The target is the thioredoxin-like fold domain-containing protein from an Oceanospirillaceae bacterium.

Target sequence: MLPISSVWADTFVVFERPQQLHPDRVLVLVAEIENCSFCERVKQDFLLPLSLNKQWSSRFQVARIDLDSPQKLVDFVGQTTSQKAFAASLGADFSPTLMFLNPLSGARVGEDIVGLVTPDFYGFYLQQQIARAHEQLSQ

Starting minibinder sequence: DEIRRILEIFEELLHIAHRRGDKKGIRAVFEAMDELFRAFGDSEEVPEIFEEFFRKNPGIVRDFFRSQ

The two are predicted to dock like this:
Amino acid sequence: MLPISSVWADTFVVFERPQQLHPDRVLVLVAEIENCSFCERVKQDFLLPLSLNKQWSSRFQVARIDLDSPQKLVDFVGQTTSQKAFAASLGADFSPTLMFLNPLSGARVGEDIVGLVTPDFYGFYLQQQIARAHEQLSQ
Amino acid sequence: DEIRRILEIFEELLHIAHRRGDKKGIRAVFEAMDELFRAFGDSEEVPEIFEEFFRKNPGIVRDFFRSQ
Repeated sequence: MLPISSVWADTFVVFERPQQLHPDRVLVLVAEIENCSFCERVKQDFLLPLSLNKQWSSRFQVARIDLDSPQKLVDFVGQTTSQKAFAASLGADFSPTLMFLNPLSGARVGEDIVGLVTPDFYGFYLQQQIARAHEQLSQ
Repeated sequence: DEIRRILEIFEELLHIAHRRGDKKGIRAVFEAMDELFRAFGDSEEVPEIFEEFFRKNPGIVRDFFRSQ
């Protein structure tokens, strides 16, 4: 019986550059901070099960950014910046926030999901947002 | 129709609790909302009503998490 939360912190990759992304899958970008139990719950109870579900796994991909981290990344216009500055440029200032982005341009293809207060609605809404965002990419 | 009226009542209770700093009251309203969704979320209209609620009230959600 493995502690689920300790494994999932390393399951999803940190966003470092757009070239790491699959071009046909919605980027679900997780804005988080360290020691965020709600972030771990979102990843463990909602994102991971969908990423393992064959009906959903080909529509999206997950990457993480830390709202406070100075760690460098390459943004969607090819400029090096920090995770903190990149998150700010997207208007992300709350952990957890899920953003639904075009993996080539970084443009939003859906509304953000902020926080986790109603788990049953959250699970439903996450699926709806992935489906809506994926449909926008296919146009 | 009835579910929209129930959520309007929950919204009012949530704002009252929020103004009073009543963290337990805010949590109780969110729990009741989740129970409502669990019971009726399969209907066509209920998910849209919930989407509207959260779109209209982003500050309360953020304040609740920051007060946790």

All structures and binding changes here are computed predictions, not laboratory measurements.

## Variant 1

Problem: Is F50M, in binder helix 3, predicted to weaken or strengthen association with the target?

Solution: It weakens it greatly in the model. Methionine keeps the contact with target F121 and adds F124, but elsewhere the binder loses contacts, including R55's salt bridge to target E111. The ring may help position its neighbours in this sequence. The starting design remains the baseline, the best design so far, on which each variant is built.

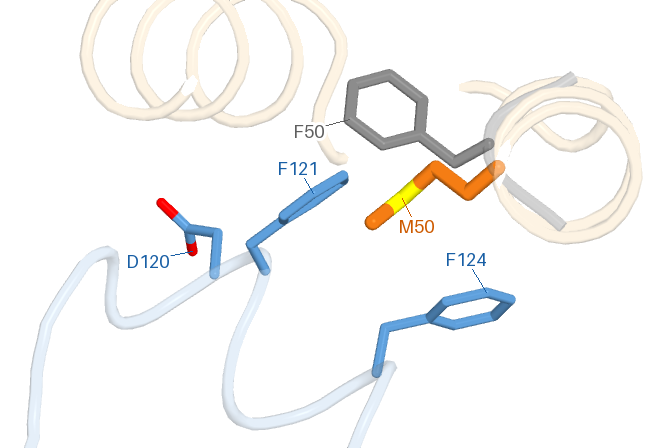
F50M near target D120, F121 and F124, with the old binder overlaid on the new pose (old side chain gray, new orange, target residues blue). These views use one predicted model apiece and draw its polar contacts as dashes; the text goes by what most predictions agree on, which may be fewer bonds.

## Variant 2

Problem: Is predicted binding lower or higher after F30Y, F37M and F65V?

Solution: Far lower, and the binder cannot be placed reliably. In the baseline, binder F30 touches target V117, binder F37 meets target D120, F121 and F124, and binder F65 lies against target F38, F94 and G115 through V117. Valine may be too short for that last patch, though no substitution is isolated.

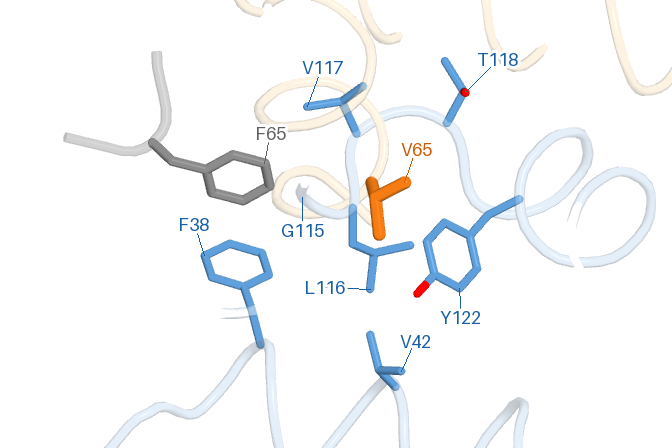
F65V overlaid on the baseline pose, near target F38, L116 and V117.

## Variant 3

Problem: Compare the R38M, F50L, F64V variant with the baseline: which is expected to bind more tightly?

Solution: The baseline, by far; the variant has no dependable modelled position. Methionine cannot keep binder R38's salt bridge to target D120, and the other substitutions remove rings from against target F121 and V117. Any of these losses could contribute.

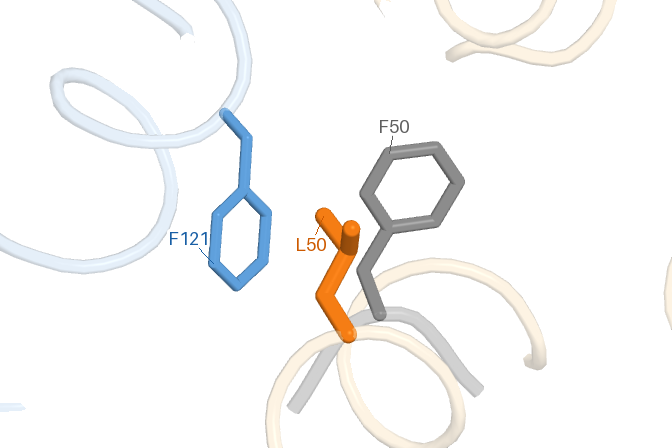
F50L overlaid on the baseline pose, beside target F121.

## Variant 4

Problem: Do F37Y, E51I and M65 in place of F65 (F65M) render the binder less effective in the model?

Solution: No, more effective, and all three enter the baseline. Binder I51 gives up glutamate's salt bridge to target R132 but packs against target F121, F124, Y125 and Q128. A nonpolar side chain plausibly suits this largely aromatic helix face. Binder Y37 and M65 keep most earlier contacts, losing target F124 and L116 respectively. The credit cannot be divided among them.

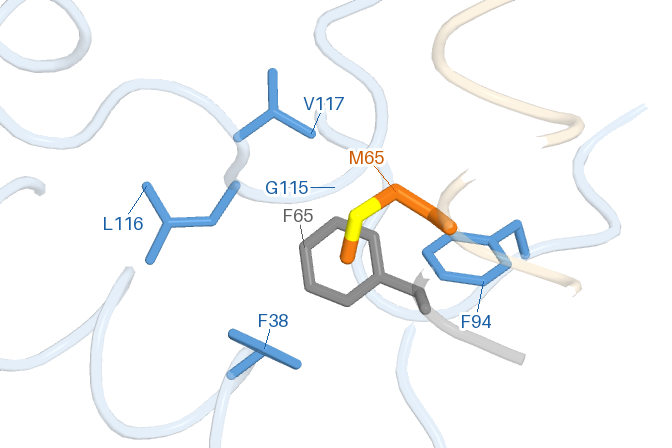
F65M among target F38, F94, G115, L116 and V117.

## Variant 5

Problem: Do D34M, F50G and F54T push predicted affinity up or down?

Solution: Sharply down, with no trustworthy placement. The substitutions remove binder D34's hydrogen-bonding group from beside the target D120 backbone, along with two helix 3 rings that cover target F121. Glycine may also destabilize that helix.

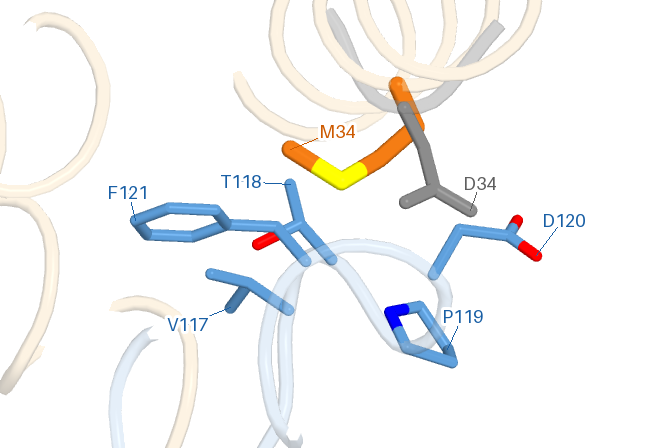
D34M overlaid on the baseline pose, near target T118, D120 and F121.

## Variant 6

Problem: Determine whether F30P retains, exceeds or falls short of the baseline's predicted binding.

Solution: It falls far short, leaving the binder's position uncertain. Binder F30 rests on target V117 from helix 2. Proline removes the aromatic ring and cannot donate a helical backbone hydrogen bond, so the cause may be lost packing, a distorted helix or both.

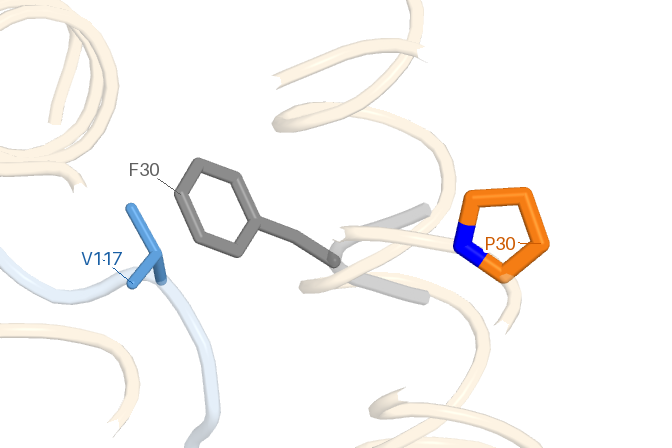
F30P overlaid on the baseline pose, beside target V117.

## Variant 7

Problem: Do F30N, Y37N and F50G weaken or strengthen the modelled association?

Solution: They weaken it severely, and no reliable complex emerges. The replaced rings lie against target V117, D120 and F121. Small polar asparagines and a glycine probably cannot cover this mostly nonpolar surface.

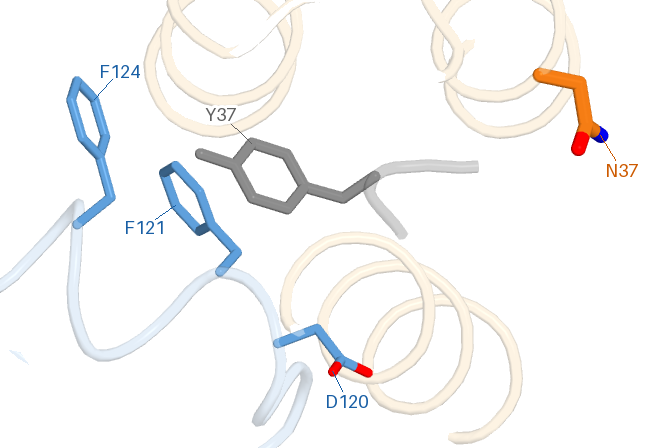
Y37N overlaid on the baseline pose, near target D120, F121 and F124.

## Variant 8

Problem: Is computed binding lower or higher after R55Q?

Solution: Higher, so Q55 joins the baseline. Binder R55, in helix 3, forms a salt bridge with target E111 and a hydrogen bond with Q129, but sits near the positive target R132. Neutral glutamine still touches E111, while binder E48 gains a salt bridge to R132. Relieving the repulsion plausibly outweighs the lost bonds.

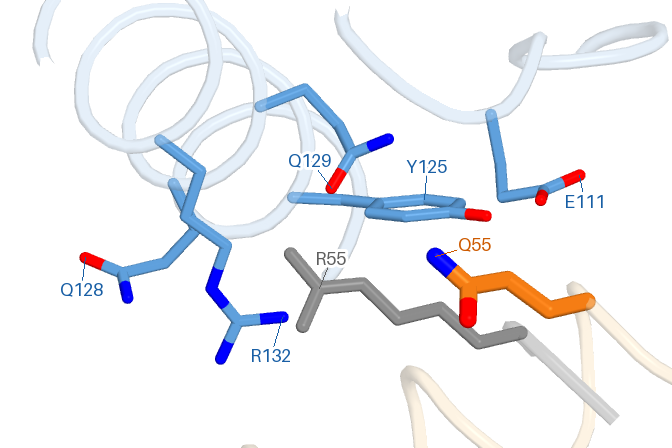
R55Q near target E111, Q129 and R132.

## Variant 9

Problem: Which is predicted to bind more tightly, the E48D, F50M, V61I variant or the baseline?

Solution: Neither; they look equivalent, and the baseline stays. Binder D48 keeps the salt bridge to target R132, binder M50 still meets target F121, and binder I61 reaches target V114 as well as V117. F50M's cost in variant 1 may depend on the surrounding sequence, or be offset here.

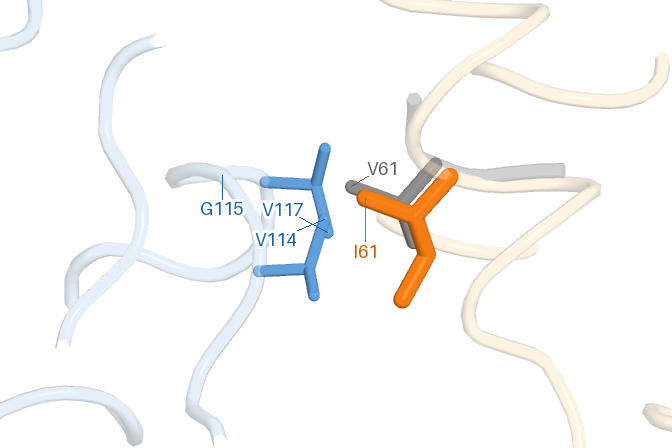
V61I near target V114, G115 and V117.

## Variant 10

Problem: Are M33N, E48D and F54N expected to make the binder less effective?

Solution: Yes, less effective. Binder N33 makes fuller contact with target T118, and binder D48 keeps its salt bridge. Binder N54 hydrogen-bonds to T118 and still touches target F121 and Y125, but loses V117. A hydrogen bond may be poor compensation for burying a ring, although F54N is not tested alone.

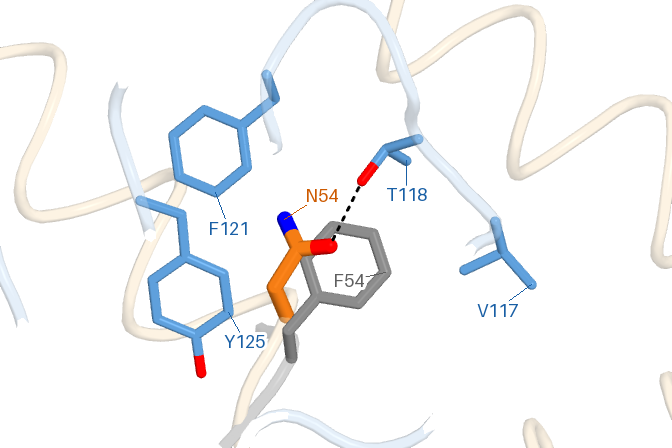
F54N among target V117, T118, F121 and Y125.

## Variant 11

Problem: Would you expect F30L, Y37L and F64H to move affinity up or down?

Solution: Far down in the prediction, with no dependable docking. Binder F30 and F64 both meet target V117, while binder Y37 lies on target D120 and F121. Smaller leucines and a more polar histidine may fit these surfaces poorly.

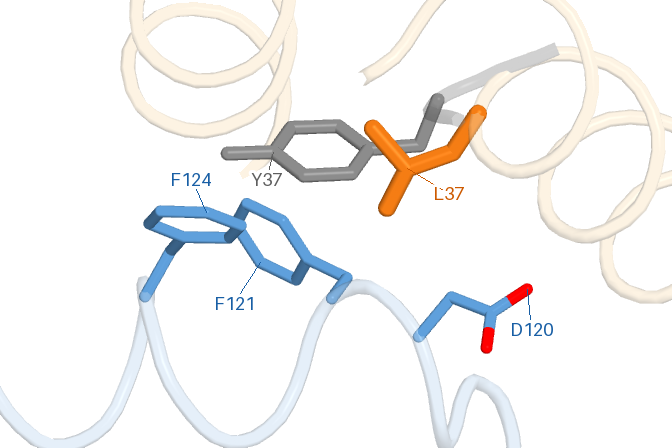
Y37L near target D120, F121 and F124.

## Variant 12

Problem: Does the D34E, I51R, F64V variant retain, exceed or fall short of the baseline's modelled binding?

Solution: It falls far short, and its placement is unresolved. Glutamate lengthens a side chain that bonds to the target backbone, arginine puts charge on the aromatic helix face, and valine offers less bulk to target V117. Each is a plausible cause.

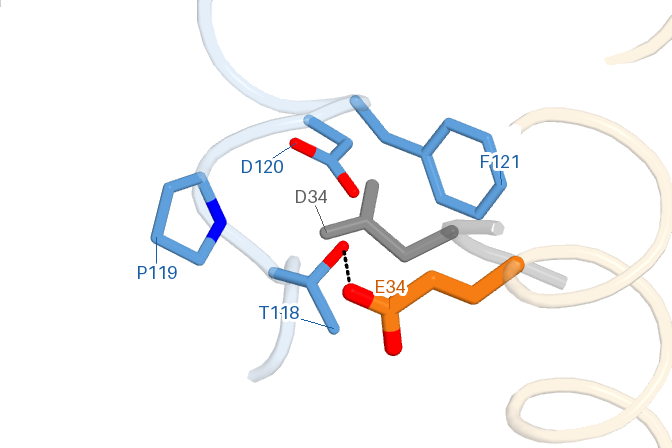
D34E near target T118, P119, D120 and F121.

## Variant 13

Problem: Are D34Y, F50Y and R62L predicted to weaken or strengthen association?

Solution: They weaken it greatly, leaving no convincing bound model. Tyrosine may crowd the target loop where binder D34 sits, and at binder position 50 it adds a hydroxyl near target F121. Leucine may not reach target F94 as binder R62 does.

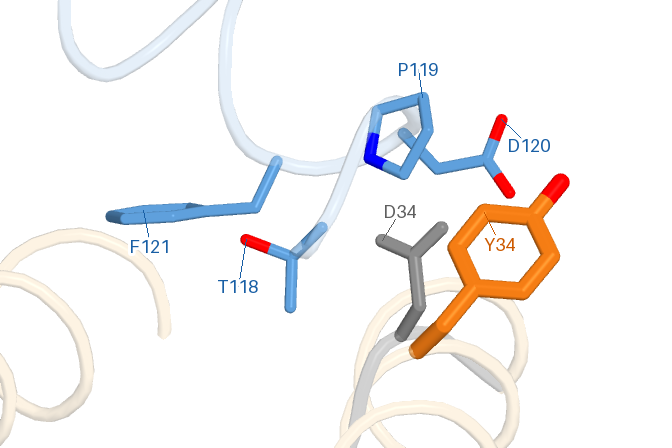
D34Y overlaid on the baseline pose, near target T118, D120 and F121.

## Variant 14

Problem: Is predicted binding lower or higher after Y37V?

Solution: Much lower. Valine still touches target D120 and F121, while binder P47 loses target F124 and binder R62 gains a salt bridge to target D93. These contacts hardly explain so large a drop. Valine's smaller surface and weaker preference for helices may matter.

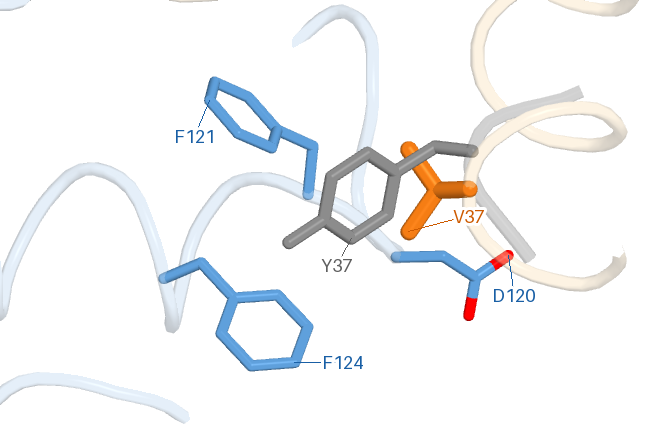
Y37V near target D120, F121 and F124.

## Variant 15

Problem: Which is expected to bind more tightly, the D34V variant or the baseline?

Solution: The baseline, by a wide margin; the variant's position is unreliable. Binder D34 packs against target T118 and D120 and hydrogen-bonds to the latter's backbone. Valine removes the nearby like charge but also that bond, suggesting that the bond is worth more than the repulsion costs.

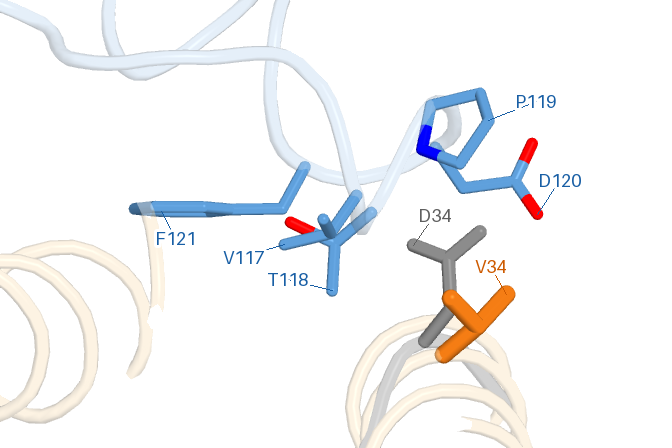
D34V overlaid on the baseline pose, near target T118, D120 and F121.

## Variant 16

Problem: Does P47Q render the binder less effective in the model?

Solution: No, more effective, and Q47 joins the baseline. Both residues touch target F124, so contacts do not explain the gain. Glutamine may let binder helix 3 settle more favorably.

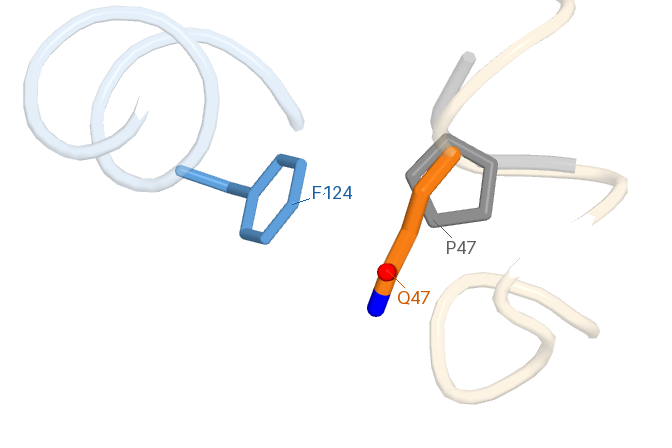
P47Q beside target F124.

## Variant 17

Problem: Do D1S, R38K and F50M push predicted affinity up or down?

Solution: Up, and all three are kept. Binder position 1 has no steady target contact either way. Binder K38 touches target D120 without arginine's salt bridge, and binder M50 keeps the contact with target F121. The contacts offer no clear explanation, but methionine is evidently tolerated in this setting.

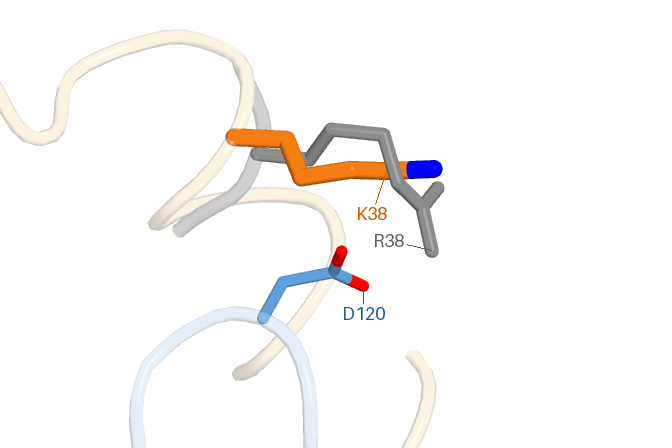
R38K beside target D120.

## What the predictions favor

Variant 17 is the best design overall, predicted to bind far better than the start. It carries D1S, F37Y, R38K, P47Q, F50M, E51I, R55Q and F65M.

Final sequence: SEIRRILEIFEELLHIAHRRGDKKGIRAVFEAMDELYKAFGDSEEVQEIMIEFFQKNPGIVRDFMRSQ

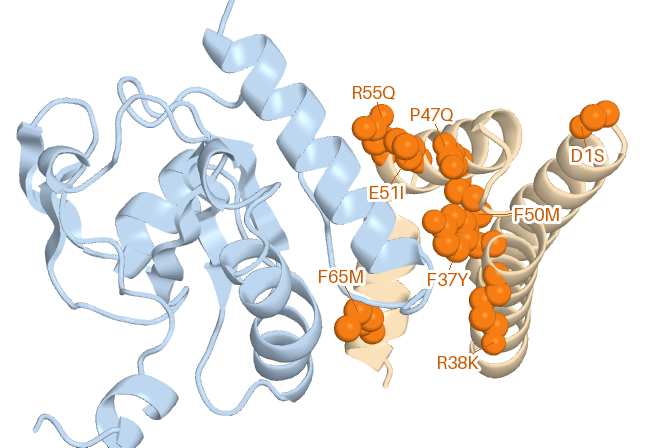
The final complex, with the target pale blue, the binder pale orange and side chains that differ from the start as orange spheres.

The predictions favor broad nonpolar coverage of the target's V117 loop and the helix face bearing F121, F124 and Y125. On the binder, that means an aromatic residue at 37 and probably at 30, 54 and 64, with isoleucine at 51 and methionine or phenylalanine at 65. Much of this evidence comes from combined substitutions. Binder position 50 takes phenylalanine or, depending on the surrounding sequence, methionine.

Among the binder's polar residues, the predictions favor aspartate at 34 for bonding to the target backbone, neutral glutamine at 55 near target R132, and glutamine over proline at 47. They disfavor replacing binder D34, putting proline at 30 or valine at 37, and exchanging several interface rings at once for small or polar side chains.